The target is an ArsR family transcriptional regulator from Aeropyrum.

Target sequence: MGSTPDSIAGKEEGIVEEEGVMYVRGYRHIAKVAHALANETRTRIIELLADGPKTLDELSEVLGQSKANISSQIRKLEEIGIVVPRYQPGDRGIRKTVELRARRIVLMLE

Starting minibinder sequence: MPKVTITIDLETREVTLKVDEDITEERAKYLAEVLEQLKRFGDERIFSEIASLLSSPELIELFRRVLEEEDQ

A model of the two together, with the target as the first chain:
Amino acid sequence: MGSTPDSIAGKEEGIVEEEGVMYVRGYRHIAKVAHALANETRTRIIELLADGPKTLDELSEVLGQSKANISSQIRKLEEIGIVVPRYQPGDRGIRKTVELRARRIVLMLE
Amino acid sequence: MPKVTITIDLETREVTLKVDEDITEERAKYLAEVLEQLKRFGDERIFSEIASLLSSPELIELFRRVLEEEDQ
Repeated sequence: MGSTPDSIAGKEEGIVEEEGVMYVRGYRHIAKVAHALANETRTRIIELLADGPKTLDELSEVLGQSKANISSQIRKLEEIGIVVPRYQPGDRGIRKTVELRARRIVLMLE
Repeated sequence: MPKVTITIDLETREVTLKVDEDITEERAKYLAEVLEQLKRFGDERIFSEIASLLSSPELIELFRRVLEEEDQ
């Protein structure tokens, strides 16, 4: 099953997601991804999201941290493409949840 | 073809390492920095695997310093 996307196979630096796998190539991109994972709060967020999508309220409640802090941490994970917000109709209008976009990360060091 | 591949499973938190060629001291330092950051996410066993896979005594010593720095 598509081991490496064609854009990465062309030796271009970057981050590409395909079928739940995030492929990362290039020193700066690899360091950015590793740095994003190097935080206790973000690690716990990833753990919770592995069980399914969560709202900021749910994450804030479970982790005992402010929604502002959780939102900031989510943004850092979103910047590397590891999580994604989803918007769906709900009982009180639009419901926003956050979920894992990737289940696996592959860092390819040259 | 990459010389070193690190695979991270975000559901199980398993981290695996594949080394296809000998690596230089410069790349070993870079790899050590990446793995030090990943240690907060995963399991410290990854450093032990790296030390065993390196072909250079100088790089092994560098990695040992990184591993020794981390006592809980």

All structures and binding effects described here were predicted by computation, not measured.

## Step 1

The binder received K3->M, L31->E and F41->E. K3, in its first strand, made a backbone hydrogen bond with target L109; helix residue L31 grazed L109; and loop residue F41 lay against target L37, T43 and I46. In the prediction, these mutations seemed to hurt binding badly. No reliable pose emerged, perhaps because two charges now faced nonpolar surfaces. The starting design remained the current lead.

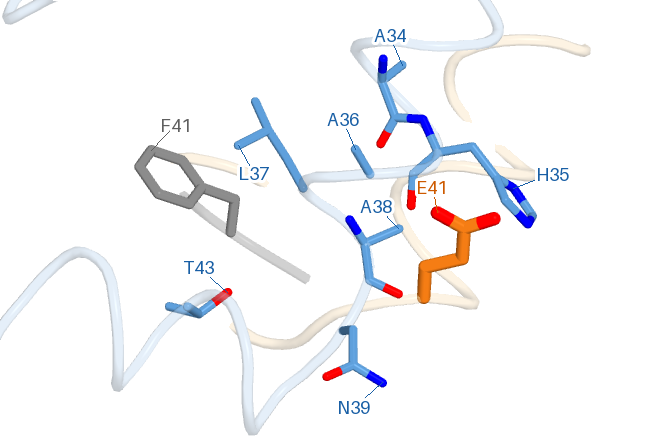
F41->E, overlaid on the earlier pose near target L37, A38 and T43, with the old side chain gray, the new one orange and target residues blue. The close-ups each come from a single predicted structure, whose polar contacts are dashed; only those that persist from model to model count as bonds in the text.

## Step 2

P2->I changed a residue resting on target M108, and F41->W enlarged the ring beside target L37, T43 and I46. For this binder, the pair was predicted to be binding-neutral and was not kept. I2 also reached target E110, while W41 retained all three neighbors and hydrogen-bonded to L37's backbone. The site apparently had room for a larger aromatic.

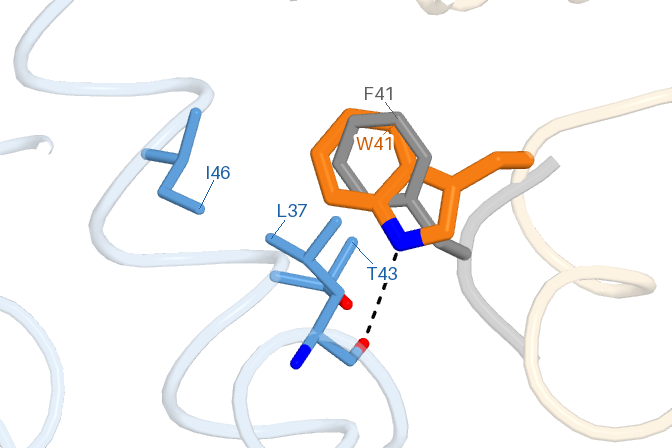
F41->W with target L37, T43 and I46.

## Step 3

Next came T7->S, R27->K and L31->Q. Strand residue T7 leaned on target R104, helix residue R27 hydrogen-bonded to the backbone of target E110, and L31 brushed target L109. Predicted binding was impaired. The binder shifted, S7 made only glancing contact, and neither K27 nor Q31 held the target steadily. Lysine may have been a poor substitute for arginine's longer, branched hydrogen-bond donor.

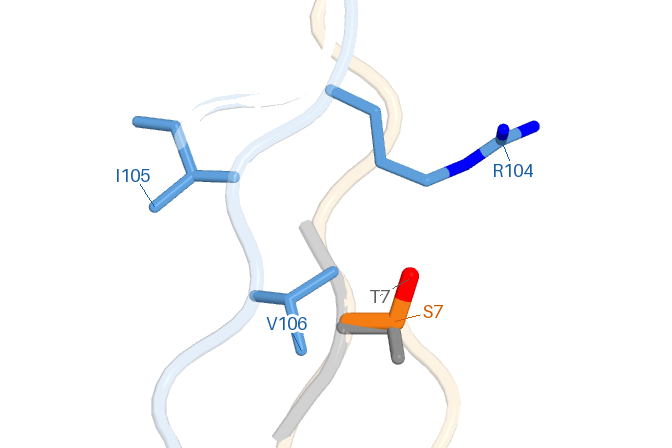
T7->S with target R104, I105 and V106.

## Step 4

This step combined K3->T, I8->K and L38->F. Binder K3 and I8 paired with the target's strand, I8 nestling against I105 and L107, while helix residue L38 touched target A34. The variant was expected to grip more loosely than the current lead. Its pose was uncertain, but a charge beside two greasy side chains was a plausible liability.

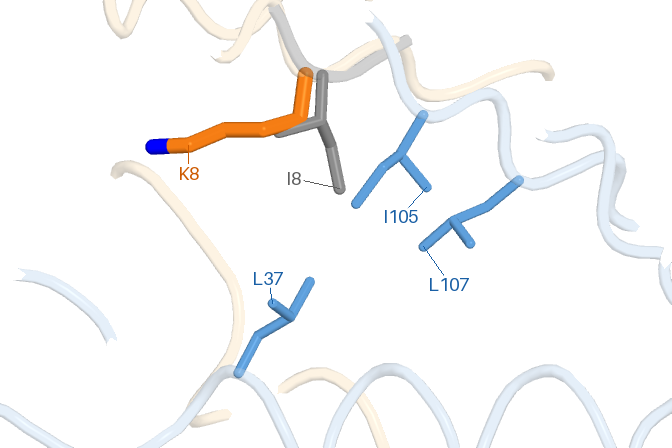
I8->K with target L37, I105 and L107.

## Step 5

I8->K returned with Y30->A and L31->E. Helix residue Y30 had touched target Y27 and L109, the latter also grazed by L31. In the model, the set likely disfavored complex formation. The pose moved: K8 kept only its backbone bond to target I105, and A30 and E31 had no stable contacts. Lost nonpolar packing may explain the decline.

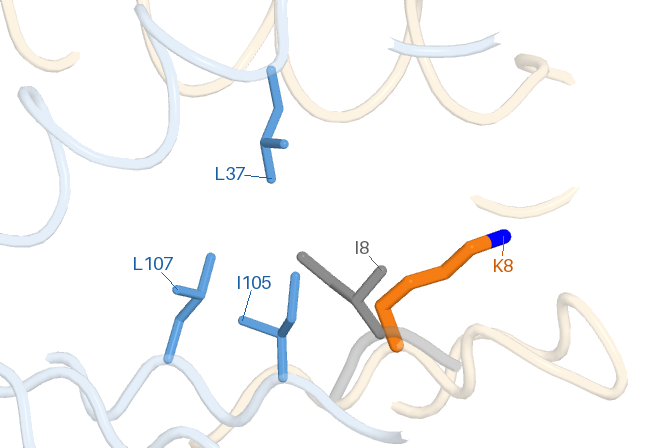
I8->K with target L37, I105 and L107.

## Step 6

The mutations were M1->I, D9->G and F41->L. M1 skimmed target E110, strand residue D9 formed a salt bridge with target R104, and F41 covered target L37, T43 and I46. Versus the current lead, this was probably the weaker binder by prediction. The bridge vanished and L41 fell short of I46. Glycine's flexibility may also have loosened the strand's end.

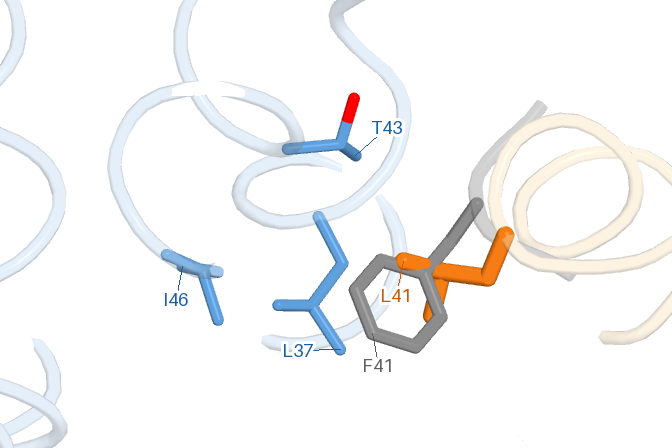
F41->L with target L37, T43 and I46.

## Step 7

V4->I altered a strand residue paired with target L109, and L10->A trimmed a loop residue touching target I46, I82, R103 and I105. These seemed not to matter for computed binding, and the lead stood. I4 behaved like valine. A10 retained only R103, including their backbone hydrogen bond, which suggested that the backbone mattered more here than side-chain bulk.

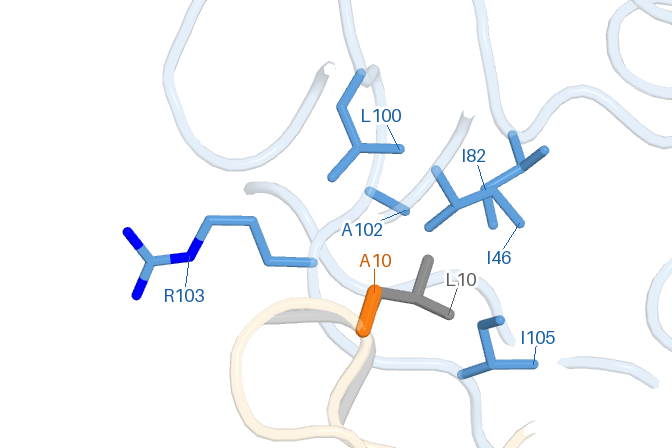
L10->A with target I46, I82, R103 and I105.

## Step 8

K3->H and E11->W replaced residues lying against target E110 and A50, respectively. The pair was modelled as binding-neutral and was set aside. H3 lost E110 but kept its backbone bond to target L109. W11 added target R103, which also gained a salt bridge with binder D9. Gains and losses may have cancelled.

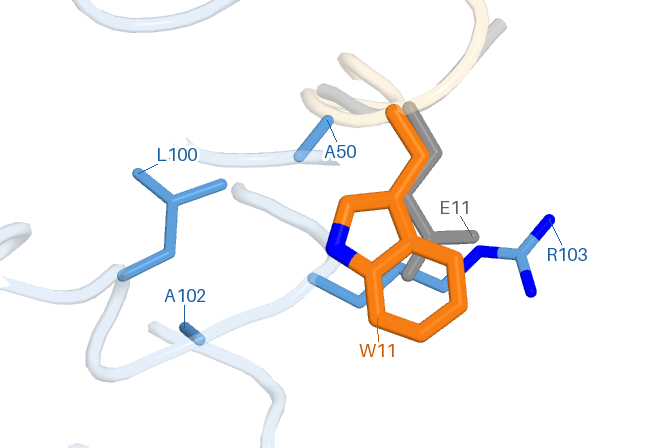
E11->W with target A50 and R103.

## Step 9

Y30->Q and Q37->D both fell in the binder's first helix. Y30 had contacted target Y27 and L109, and Q37 target A34 and A38. Predicted binding was improved, making this the current lead. Q30 still touched Y27, and D37 both alanines. Binder R27 now reached L109, and binder E33 hydrogen-bonded to Y27. Smaller side chains may have let the helix settle, though neither mutation was tested alone.

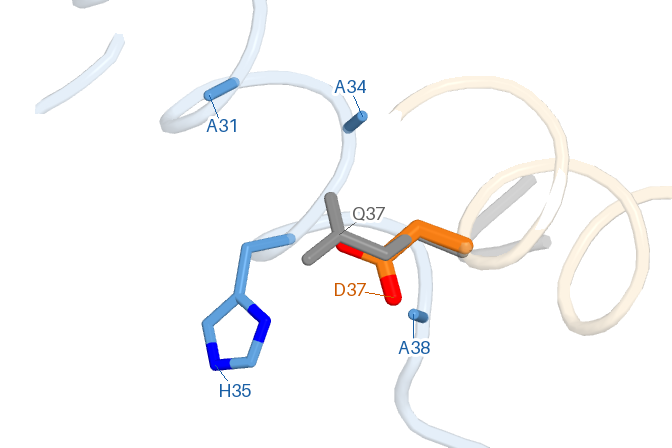
Q37->D with target A31, A34, H35 and A38.

## Step 10

R27->Y replaced the arginine on target L109 and E110, while D37->Q restored glutamine beside target A34 and A38. The binder was then predicted to hold the target more loosely than the current lead did. Binder Y27 kept the hydrogen bond to E110 but lost L109, and Q37 traded A38 for a hydrogen bond to target H35. That extra bond evidently did not compensate for the other changes.

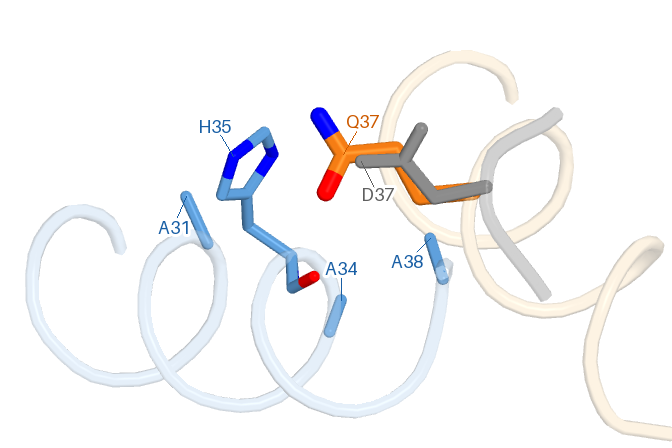
D37->Q with target A31, A34, H35 and A38.

## Step 11

The binder took R40->K, F47->K and E58->S. R40 had rested on target A38; F47 and E58, in the second and third helices, had no lasting target contact. The trio was computed to favor complex formation strongly and became the current lead. K40 only grazed the target, and K47 and S58 stayed clear. Elsewhere, binder R13 regained a salt bridge with target E47, while binder I8 and L10 lost some packing. These contacts did not explain so large a gain; an indirect effect on the binder's fold was possible.

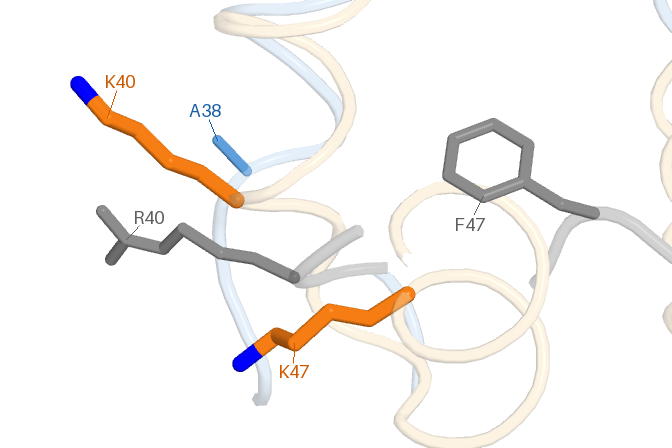
R40->K and F47->K, with target A38.

## Step 12

V4->I, Q30->K and G42->A followed. V4 touched target L109, Q30 touched target Y27, and loop residue G42 made a backbone hydrogen bond with target L37. Against the current lead, this was probably a much weaker binder in the model. All three contacts survived and A42 added target N39 and E40, but binder D43 lost its bond to target T43. Alanine may have constrained a turn that suited glycine.

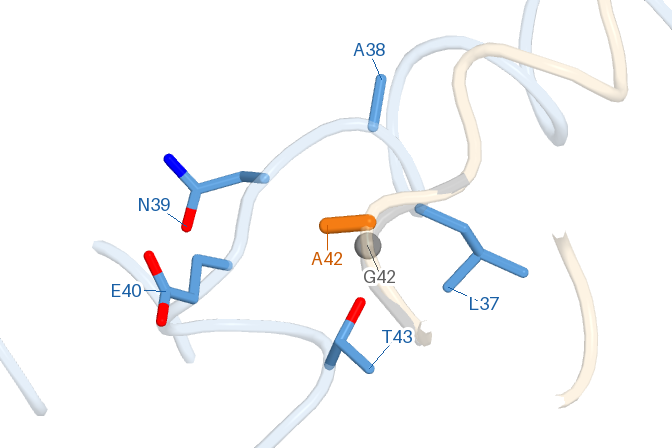
G42->A with target L37, N39, E40 and T43.

## Step 13

I8->F and D9->Q changed strand neighbors, one backbone-bonded to target I105 and the other salt-bridged to target R104. They seemed to hurt predicted binding. F8 gained packing on I105, but Q9 offered R104 only a neutral hydrogen bond, and binder L38 lost target L107. Crowding by the ring or the missing charge could have been responsible.

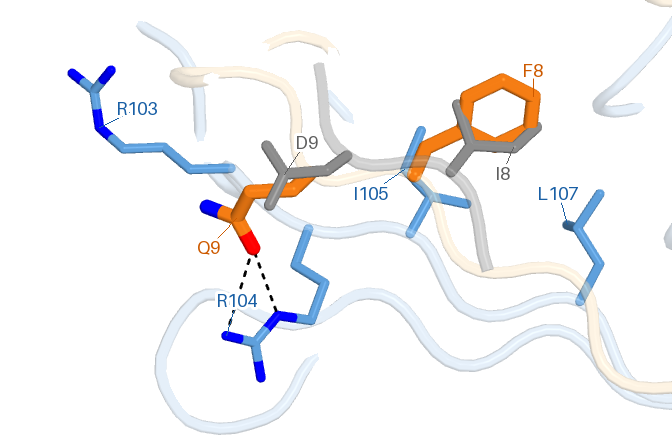
I8->F and D9->Q with target R104, I105 and L107.

## Step 14

This variant carried E11->F, E33->S and G42->A. E11 now formed a salt bridge with target R103, E33 hydrogen-bonded to target Y27, and G42 bonded to target L37. For this binder, the combination hindered modelled binding. F11 spread over target A50, L100 and R103, but all three polar links disappeared. The added nonpolar contact apparently could not replace them.

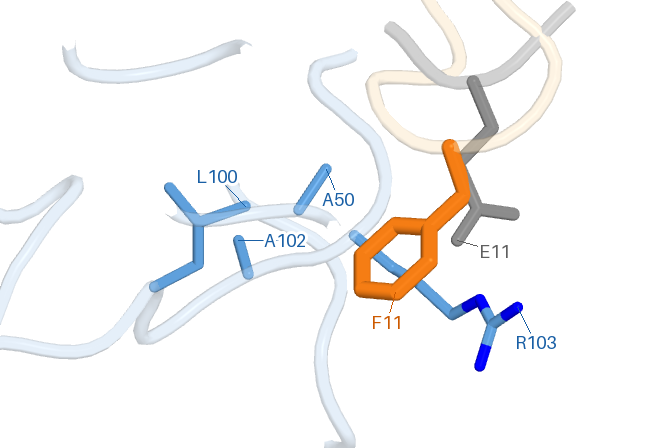
E11->F with target A50, L100 and R103.

## Step 15

V4->M lengthened the residue against target L109, and D37->L replaced one that by now only skimmed target A31 and A34. Binding was predicted to be impaired. M4 kept valine's contacts and L37 of the binder pressed on both alanines, so the contacts offered little explanation. Position 37 may simply have suited a short side chain.

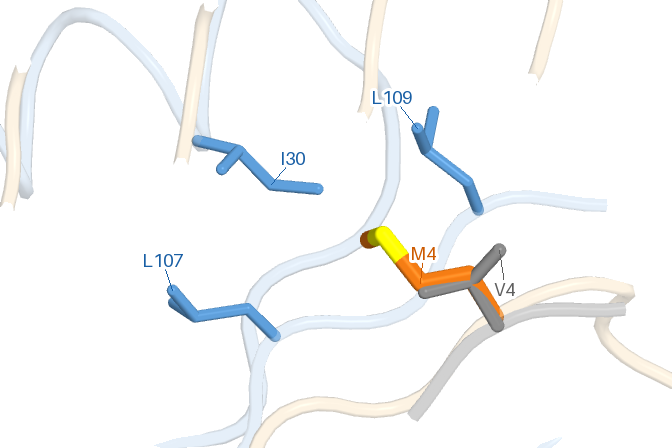
V4->M with target I30, L107 and L109.

## Step 16

R27->F and Q30->E changed the residues bonded to target E110 and resting on target Y27, respectively. The expected grip was far looser than the current lead's. F27 lay against target L109 and E110 but could not donate a side-chain hydrogen bond, and E30 hardly reached Y27. Losing positive charge and adding negative charge near the target's acidic end probably contributed.

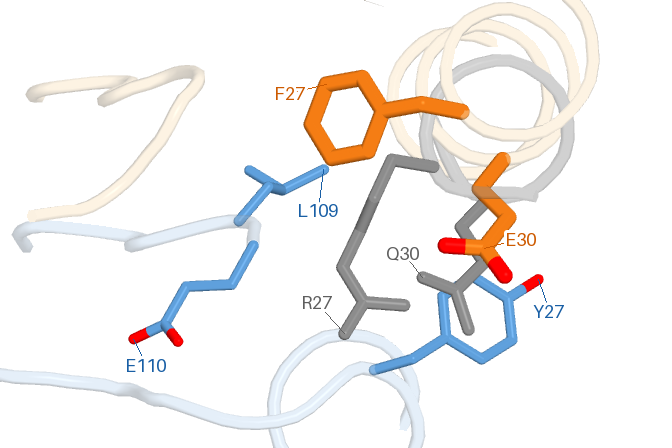
R27->F and Q30->E with target Y27, L109 and E110.

## Step 17

T5->Y enlarged a strand residue that brushed target V106, L107 and M108, while V34->A shrank a helix residue seated on target Y27 and I30. The computed pair likely disfavored complex formation by a wide margin. Y5 gained contact with M108, but the alanine scarcely reached valine's former partners, possibly leaving a gap in the interface.

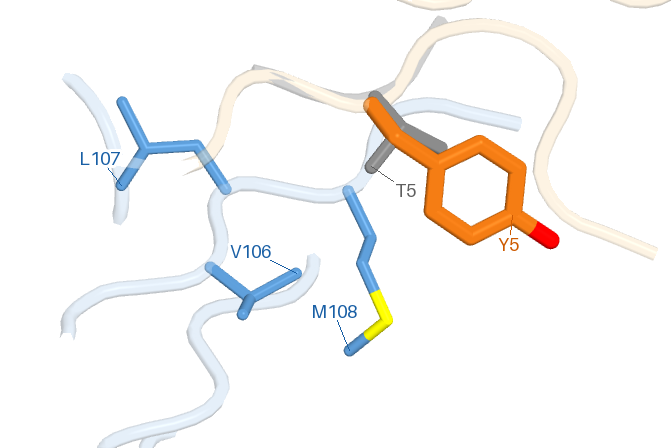
T5->Y with target V106, L107 and M108.

## Step 18

L38->K replaced a leucine tucked against target A34 and L107, and E44->D shortened an acid near target E40. Versus the current lead, the variant was predicted to be much the weaker binder. It had no dependable pose. Burying lysine's charge in a nonpolar site was the likelier cause, though it was not isolated.

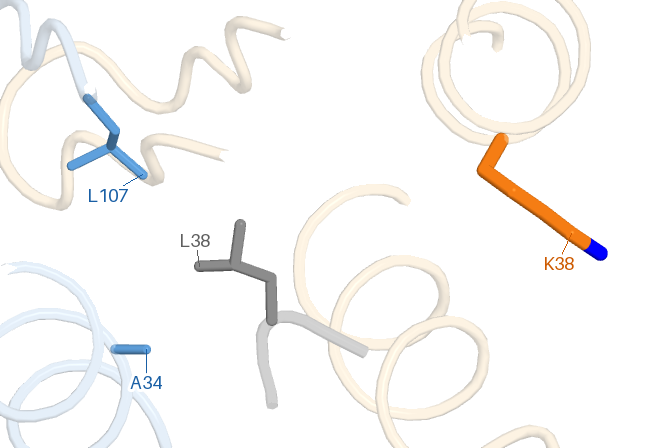
L38->K, overlaid on the earlier pose, with target A34 and L107.

## What the predictions favor

The best design came from step 11 and carried Y30->Q, Q37->D, R40->K, F47->K and E58->S. It was predicted to bind far better than the start, with a confidently modelled interface.

Final sequence: MPKVTITIDLETREVTLKVDEDITEERAKQLAEVLEDLKKFGDERIKSEIASLLSSPSLIELFRRVLEEEDQ

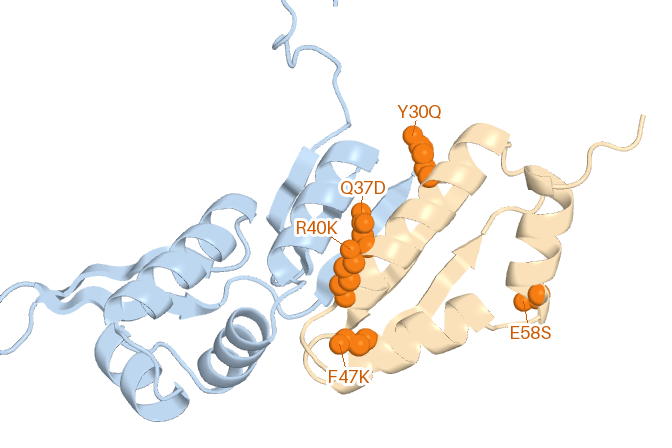
The final complex, with the target pale blue, the binder pale orange and the changed side chains as orange spheres.

Because mutations came in groups, single-position preferences remained inferences. The predictions favored backbone pairing of binder residues 3, 4, 6, 8 and 10 along target R103 to L109, with valine or isoleucine at 4 and isoleucine at 6 and 8. They also favored nonpolar V34 and L38 against target Y27, I30, A34 and L107, an aromatic at 41 over target L37 and T43, and glycine at 42.

Around this core, the best model placed binder D9 and E11 by target R104 and R103, R13 by target E47, R27 at target E110, and Q30 and E33 on target Y27, with a short aspartate at 37.

The changes to avoid, judging by the variants that carried them, were charges at binder positions 8, 30, 31, 38 and 41, shrinking V34, and replacing R27 or G42. Extra contacts alone did not reliably improve predicted binding.